Designing a helical minibinder against a viral tail protein

The chemical problem at this site was how to cover an extended, mixed surface. The target, a tail protein from a viral metagenome (possibly just one domain of it), presented greasy and aromatic side chains along a helical stretch, beside strands where nonpolar patches alternated with amides and positive charges. An 80-residue minibinder had to lay two helices across both regions. The structures and binding outcomes described here all came from computation, and none was measured.

Target sequence: MPYTKTTWVNGVAPPISAANLNKLETQYDEALATVAITRVRKTADETVNNSDVLQNDNHLLFAVAANEVWELTINILALSATATPDLKANITVPAGATGALQWIGSTNYTETYAIGGLNPVFPLVATLGLFQLKAIVVNGANAGNVQFQWAQQTATVQNTTVKANSCIIAHKLA

Starting binder: SKLEKEMAELLRQMTEVQEEAEAYAKGVRKELKDIVENSGNSPTAEADLEKIMADFQKAAPQYQEKKEKLNQRYIEVAAS

Backbone model:
């Protein structure tokens, strides 16, 4: 919501009243929301082998307070030696939160997924791939973490790696 | 690798811009509060409040634009 300009005139000025102060508080909160971005960088590679059970990413998480609404993108840098295991992913959210996921893979899918429901699948190869999960999280009464989870889609005896410099970019909307 | 170092540097730069924006916002909050608490001694208090808020409202989207440009560069490097 944009700034509303108050015009001040010498000798005829709005008083510094509770109403004017509350207007300034609202203007401050609106400007602050424009810059309220959380960025989280994955600082180390993590590797799984022969596991199709979603596990928490140890780096890609951020805290949300009660009743906040967030938009986020997870940039996933990942690879595996062959195309067999692939990657599946989701997020966890605090209890009572709602929202949805959308992924943009190599084929530009527009499918929408439920948070914690069916897991989008990303085809991996030996060369580094970039994949994106987008989400809206509408938190409920419980503060907690929004956290990336991933696993091999097909449990395969080989390494699947999510690389350092994967990241979350999150915007608080409310 | 060279690509990994460039991506890490871009992420570091985005964090730095965010920290600058947050420091700016914190400074604005303190300055507004100080002016309100001392308004009885300042004939320009209302004009000062308006100026500070207008400057912040102008600066905030500029910080966001700078971060978005860095993010676009990160995506380009990661896709190369």
């Amino acid at each position: 919501m944009p700034y509303t300009k108050t015009t001040w005139v010498n000798g005829v000025a709005p008083p510094i009243s509770a109403a004017n102060l509350n207007k300034l508080e609202t203007q401050y909160d609106e400007a602050l929301a424009t810059v309220a971005i959380t960025r989280v960088r994955k600082t180390a590679d993590e590797t799984v082998n022969n596991s199709d059970v979603l596990q928490n990413d140890n780096h890609l998480l951020f805290a949300v307070a009660a009743n906040e609404v967030w938009e986020l993108t997870i940039n996933i840098l990942a690879l595996s030696a062959t195309a067999t295991p692939d990657l599946k992913a989701n997020i966890t959210v605090p209890a009572g939160a709602t929202g949805a996921l959308q992924w943009i893979g190599s084929t530009n899918y527009t499918e929408t997924y439920a948070i914690g429901g069916l897991n989008p699948v990303f085809p991996l190869v030996a060369t580094l791939g970039l994949f994106q999960l987008k989400a809206i999280v509408v938190n409920g009464a419980n503060a907690g973490n929004v956290q990336f989870q991933w696993a091999q889609q097909t449990a395969t005896v080989q390494n699947t790696t999510v690389k350092a410099n994967s990241c979350i970019i999150a915007h608080k909307l409310a | 690798s060279k690509l990994e170092k460039e991506m890490a540097e871009l992420l570091r730069q985005m964090t730095e811009v965010q920290e600058e924006a947050e420091a700016y916002a914190k400074g604005v909050r303190k300055e507004l509060k100080d002016i309100v608490e001392n308004s009885g001694n300042s004939p320009t208090a209302e004009a000062d409040l308006e100026k500070i808020m207008a400057d912040f409202q102008k600066a905030a989207p500029q910080y966001q634009e700078k971060k978005e440009k860095l993010n676009q560069r990160y995506i380009e490097v990661a896709a190369s």

Each candidate was made from the parent sequence, meaning the best design up to that point, and was compared with it.

The first candidate changed binder asparagine 71 to histidine and alanine 79 to asparagine, and predicted binding was stronger. Asn71, in the second helix, had rested against target Ile169. His71 kept that contact and added a hydrogen bond to target Asn75, plausibly because its ring offers both a flat face and polar nitrogens. Asn79 only grazed target Leu130, where Ala79 had made no lasting contact, and binder Arg29 gained a hydrogen bond to target Tyr3. Neither replacement was tested alone, and both entered the parent sequence.

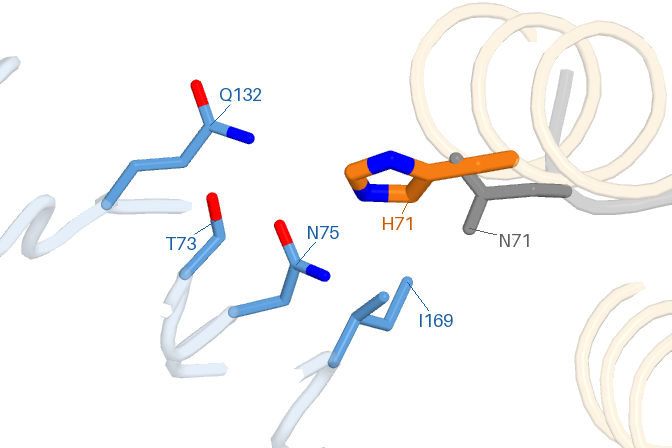
Asparagine 71 to histidine near target Asn75 and Ile169, with the old side chain gray, the new one orange and target residues blue. Here and below, any dashes link polar atoms that lie close in one sampled model; some don't hold up in repeat predictions, and the text doesn't count them.

Changing arginine 29 to tryptophan and leucine 32 to methionine, both in the first helix, was predicted to diminish binding. Arg29 had formed a salt bridge with target Glu25, hydrogen-bonded to Tyr3 and leaned on Tyr28, while Leu32 had only brushed Tyr28. The candidate could not be placed reliably on the target, so its contacts were unknown. Tryptophan cannot supply the salt bridge, which was one likely cost. The pair was dropped.

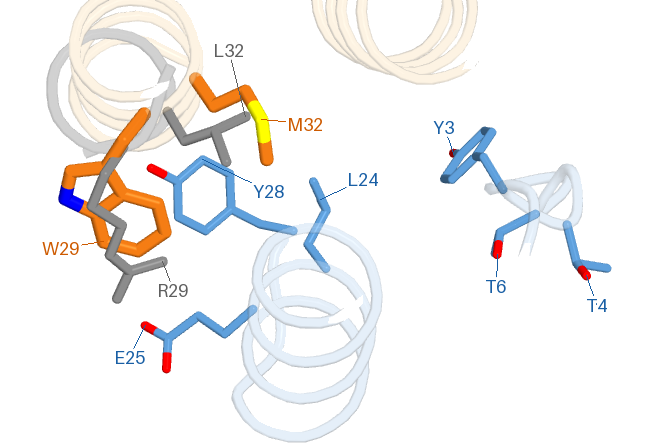
Arginine 29 to tryptophan and leucine 32 to methionine, with target Tyr3, Glu25 and Tyr28.

With alanine 8 to valine and glutamate 46 to glutamine, predicted affinity fell. Ala8, in the first helix, had lain at the fringe of target Asn165, and Glu46, in the second, had hydrogen-bonded to target Asn20. No trustworthy binding geometry emerged. Valine suits a helix less well than alanine does, but the earlier contacts did not explain the loss, and neither replacement was kept.

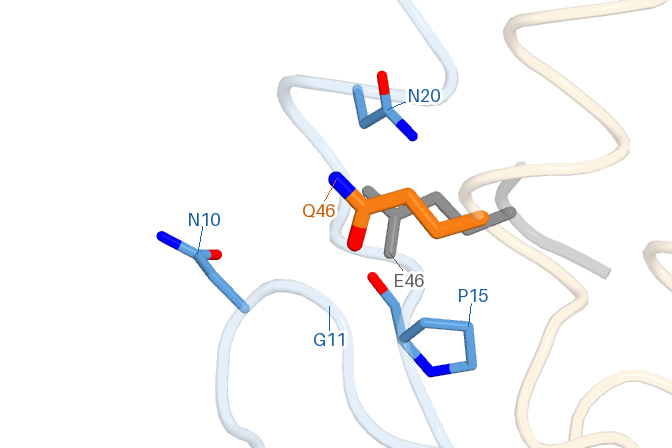
Glutamate 46 to glutamine, with target Pro15 and Asn20.

Leucine 11 to alanine, combined with lysine 67 to tyrosine, gave much weaker predicted binding. Leu11 had reached from the first helix to target Arg41, Asn165 and Cys167, whereas Lys67, in the second, had only skimmed target Val35 and Ile37. The modelled complex became uncertain. Trimming leucine to a methyl group may have left a gap over the strands, though the tyrosine could also have been responsible. The parent sequence stood.

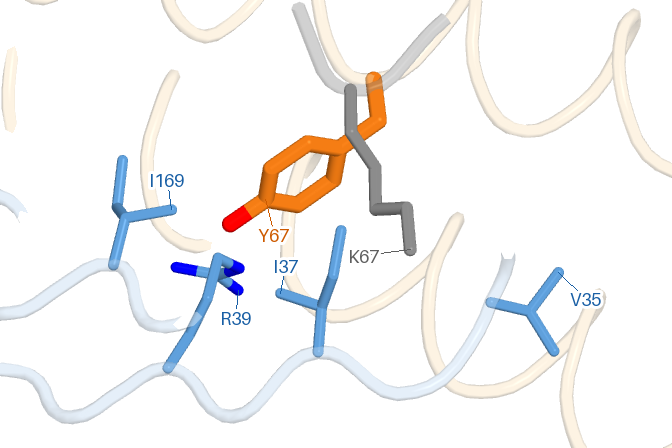
Lysine 67 to tyrosine, overlaid on the earlier design's pose, with target Val35, Ile37 and Arg39.

Glutamate 46 to leucine, made alone, was predicted to boost binding. The hydrogen bond to target Asn20 gave way to nonpolar contact with Pro14 and with Asn20 itself. An exposed hydrogen bond often earns little because water competes for it, so covering this surface with a moderately sized hydrophobic group was probably the better trade. Leu46 was carried forward.

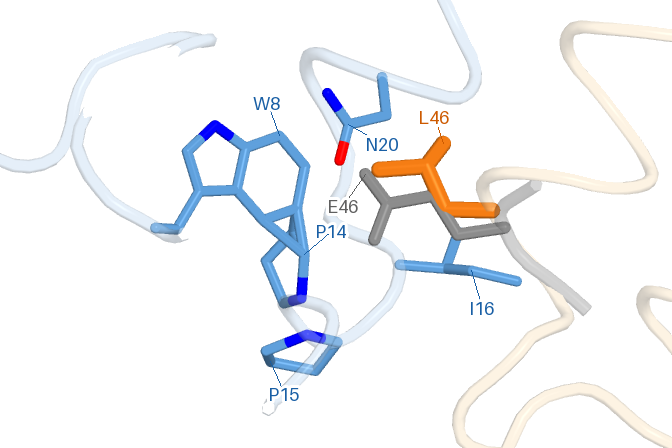
Glutamate 46 to leucine, with target Pro14, Ile16 and Asn20.

A candidate carrying glutamine 18 to glutamate and isoleucine 75 to glutamate was far inferior by the score. Gln18, in the first helix, had hydrogen-bonded to the backbone of target Val35, and Ile75, late in the second, had sat against target Leu130. There was no dependable model of the new complex. A carboxylate cannot donate a hydrogen bond as an amide can and makes a poor neighbor for leucine, so either replacement could have hurt. Both were discarded.

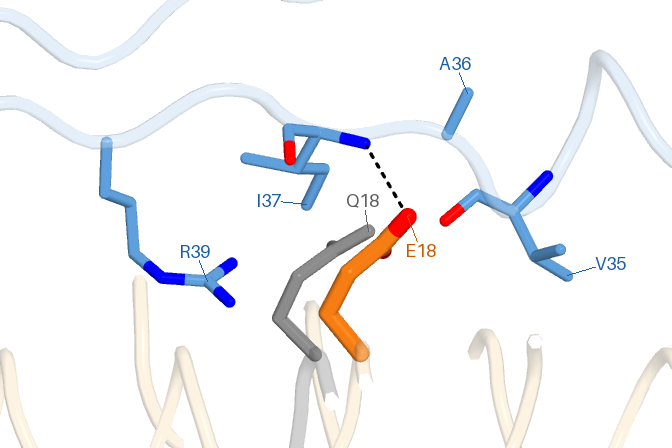
Glutamine 18 to glutamate, with target Val35, Ala36, Ile37 and Arg39.

Predicted affinity fell when threonine 15, in the first helix, was changed to isoleucine. The threonine had hydrogen-bonded to target Arg39. Isoleucine, which has no hydroxyl, made only glancing contact with Arg39 and Arg41, and a new contact between binder Lys67 and Arg39 apparently did not compensate. Here the polar partner seemed worth more than extra hydrocarbon, and Thr15 stayed.

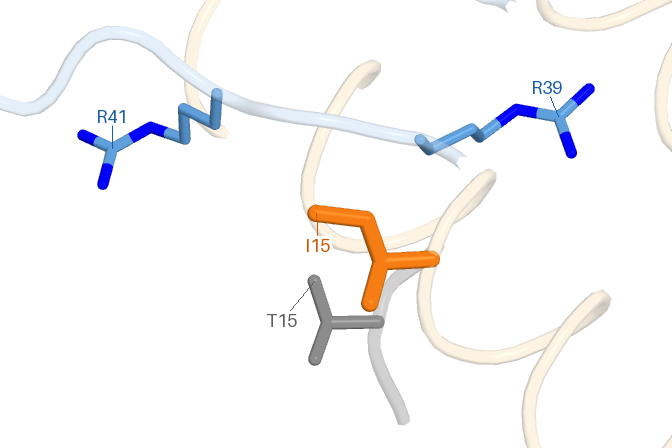
Threonine 15 to isoleucine, with target Arg39 and Arg41.

Lysine 5 to alanine left predicted binding essentially unchanged. Neither side chain at this position near the binder's N-terminus made a persistent contact with the target, which fitted the neutral result. The parent sequence kept its lysine.

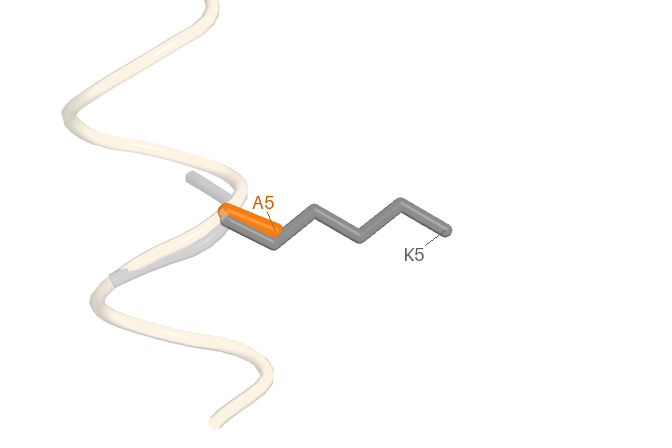
Lysine 5 to alanine, with no target residue near enough to be drawn.

Replacing alanine 78 with isoleucine, near the end of the second helix, weakened predicted binding. Both residues touched target Leu130, but with isoleucine present, binder Ile75 lost its own contact with that leucine. The larger, branched side chain seemed to displace a neighbor instead of adding to the interface, so Ala78 was retained.

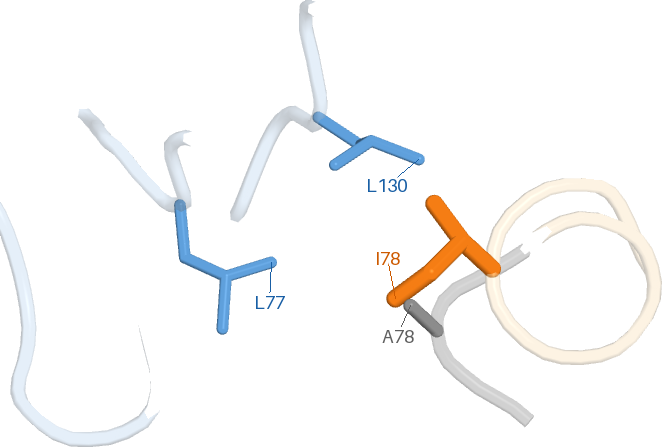
Alanine 78 to isoleucine, with target Leu77 and Leu130.

Leucine 46 to tyrosine together with alanine 60 to phenylalanine made predicted affinity fall sharply. Leu46 had covered target Pro14 and Asn20, and Ala60, midway along the second helix, had fitted against target Ala31 and Thr34. The candidate's placement was unreliable. An aromatic ring where a methyl group already met the target could have forced the helices apart, although the tyrosine may have contributed too. Neither was adopted.

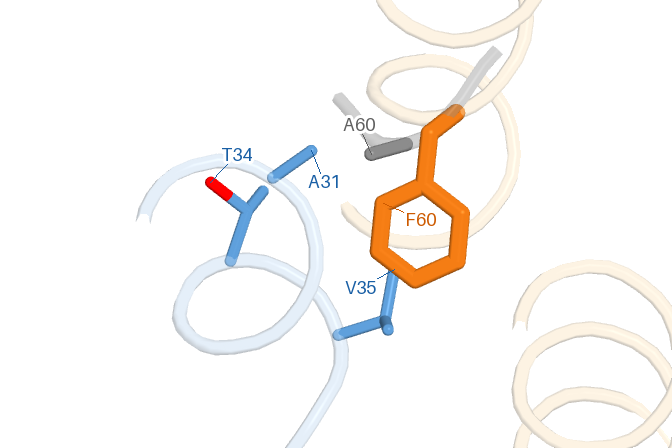
Alanine 60 to phenylalanine, overlaid on the earlier design's pose, with target Ala31, Thr34 and Val35.

The candidate with glutamine 18 to lysine and alanine 21 to glycine, both in the first helix, was superior by the score. Lys18 gave up the hydrogen bond to the target Val35 backbone and lay along Ala36 and Ile37, while Gly21 kept only a faint trace of alanine's contact with Val35. Elsewhere, binder Glu22 reached target Ala36, and binder Phe56 and Tyr63 closed on Val35, though Lys67 lost touch with Ile37. Removing the methyl may have let the aromatic rings settle around the valine, but the two effects could not be separated. Both replacements joined the parent sequence.

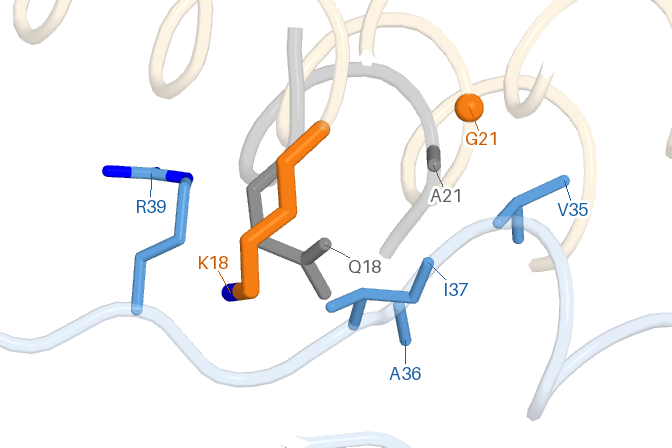
Glutamine 18 to lysine and alanine 21 to glycine, with target Val35, Ala36 and Ile37.

Alanine 8 to threonine with methionine 53 to serine was predicted to diminish binding greatly. Ala8 had been marginal, just reaching target Arg41 and Asn165, but Met53, in the second helix, had spanned target Leu24, Gln27 and Tyr28. No convincing complex was obtained. A short, polar serine could hardly fill that space, although both candidates with a beta-branched residue at position 8 had now lost ground, so the cause remained open. The pair was set aside.

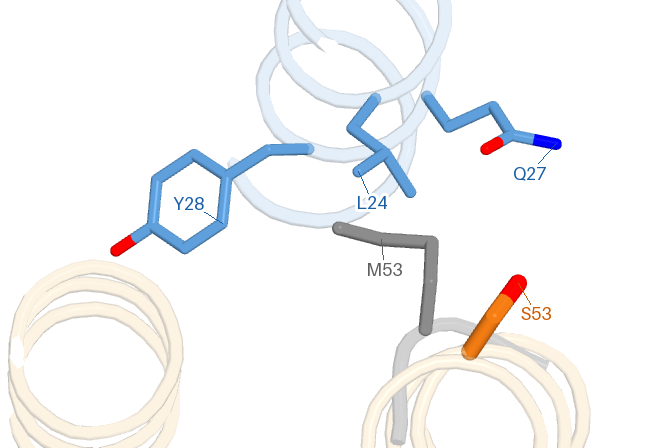
Methionine 53 to serine, overlaid on the earlier design's pose, with target Leu24, Gln27 and Tyr28.

Proline 43 to glycine and alanine 45 to glycine produced far weaker predicted binding, with no well-defined position on the target. Pro43, in the loop between the binder's helices, had lightly touched target Gly11 and Ala13, and Ala45, early in the second helix, had grazed Ile16. Such slight contacts did not account for the drop. Two glycines may instead have loosened the turn and the start of the helix. The parent sequence was unchanged.

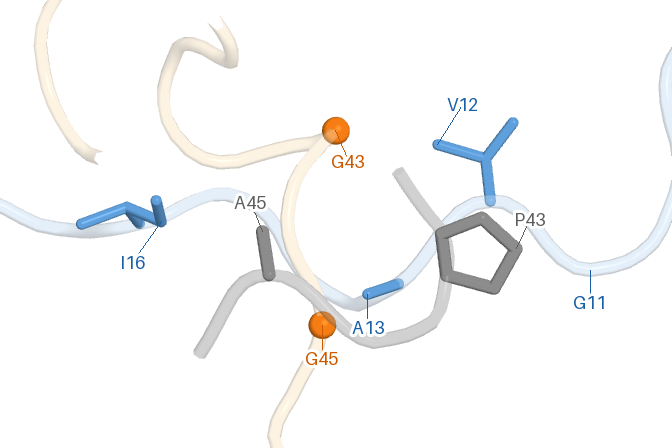
Proline 43 to glycine and alanine 45 to glycine, overlaid on the earlier design's pose, with target Gly11, Ala13 and Ile16.

Threonine 15 to isoleucine was tried again, now alongside Lys18 and Gly21, and predicted affinity fell steeply. Once more the hydrogen bond to target Arg39 was reduced to a weak touch. Binder Lys67 also came up against Arg39, bringing two positive charges close together, and that repulsion may have deepened the loss. Threonine was again kept.

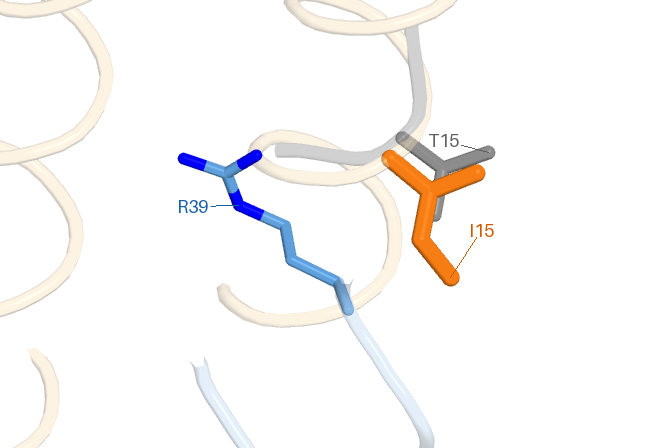
Threonine 15 to isoleucine, with target Arg39.

With lysine 67 to arginine, predicted affinity rose. Lys67 had hydrogen-bonded to the backbone of target Thr34 and Val35. Arg67 retained the Thr34 bond and lay against Ile37, while binder Gln64 gained contact with Thr34. The broad guanidinium group probably suited this spot at the end of the target helix, since it can donate to a carbonyl while the side chain covers nonpolar surface. This replacement was accepted.

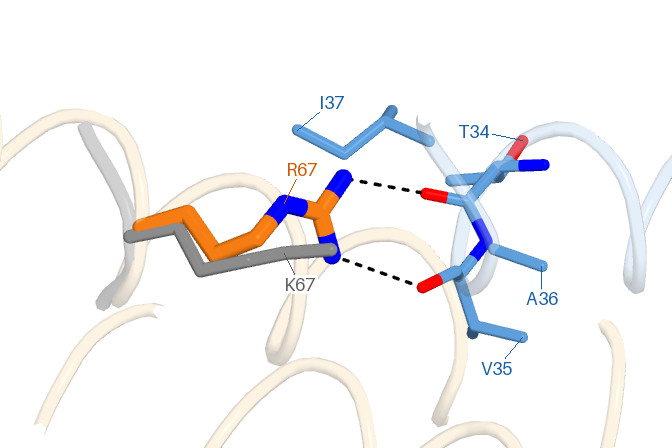
Lysine 67 to arginine, with target Thr34, Val35 and Ile37.

That candidate was the best overall, with a confidently modelled interface and much stronger predicted binding than the starting binder. It carried Lys18, Gly21, Leu46, Arg67, His71 and Asn79.

Final binder: SKLEKEMAELLRQMTEVKEEGEAYAKGVRKELKDIVENSGNSPTALADLEKIMADFQKAAPQYQEKREKLHQRYIEVANS

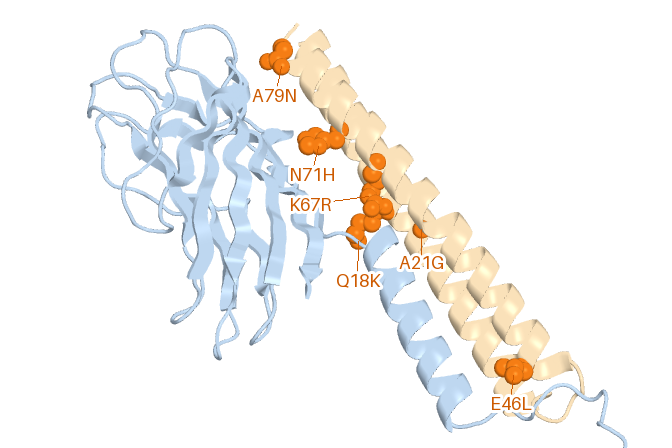
The final complex, with the target pale blue, the binder pale orange and side chains that differ from the start shown as orange spheres.

Overall, the predictions favored closely fitted nonpolar coverage of the target's helical region: binder Leu46 at target Asn20, Leu49 and Met53 over Leu24, and Phe56 and Tyr63 around Val35. Over the strands, the preferred design held binder Leu11 by target Cys167, Tyr74 by Asn75 and Cys167, and Ile75 with a small Ala78 at Leu130. The best-supported polar features were the binder Thr15 hydroxyl at target Arg39 and Arg67 at the Thr34 backbone. Binder His71 with target Asn75, and the salt bridges from binder Arg29 to target Glu25 and binder Glu4 to target Lys163, were present but never tested in isolation.

The predictions disfavored isoleucine at binder positions 15 and 78. Less certainly, because the evidence came from paired replacements, they argued against shrinking Leu11 or Met53, removing the charge at 29, putting glutamate at 18 or 75, aromatic bulk at 46 or 60, beta-branching at 8, and glycines around the turn.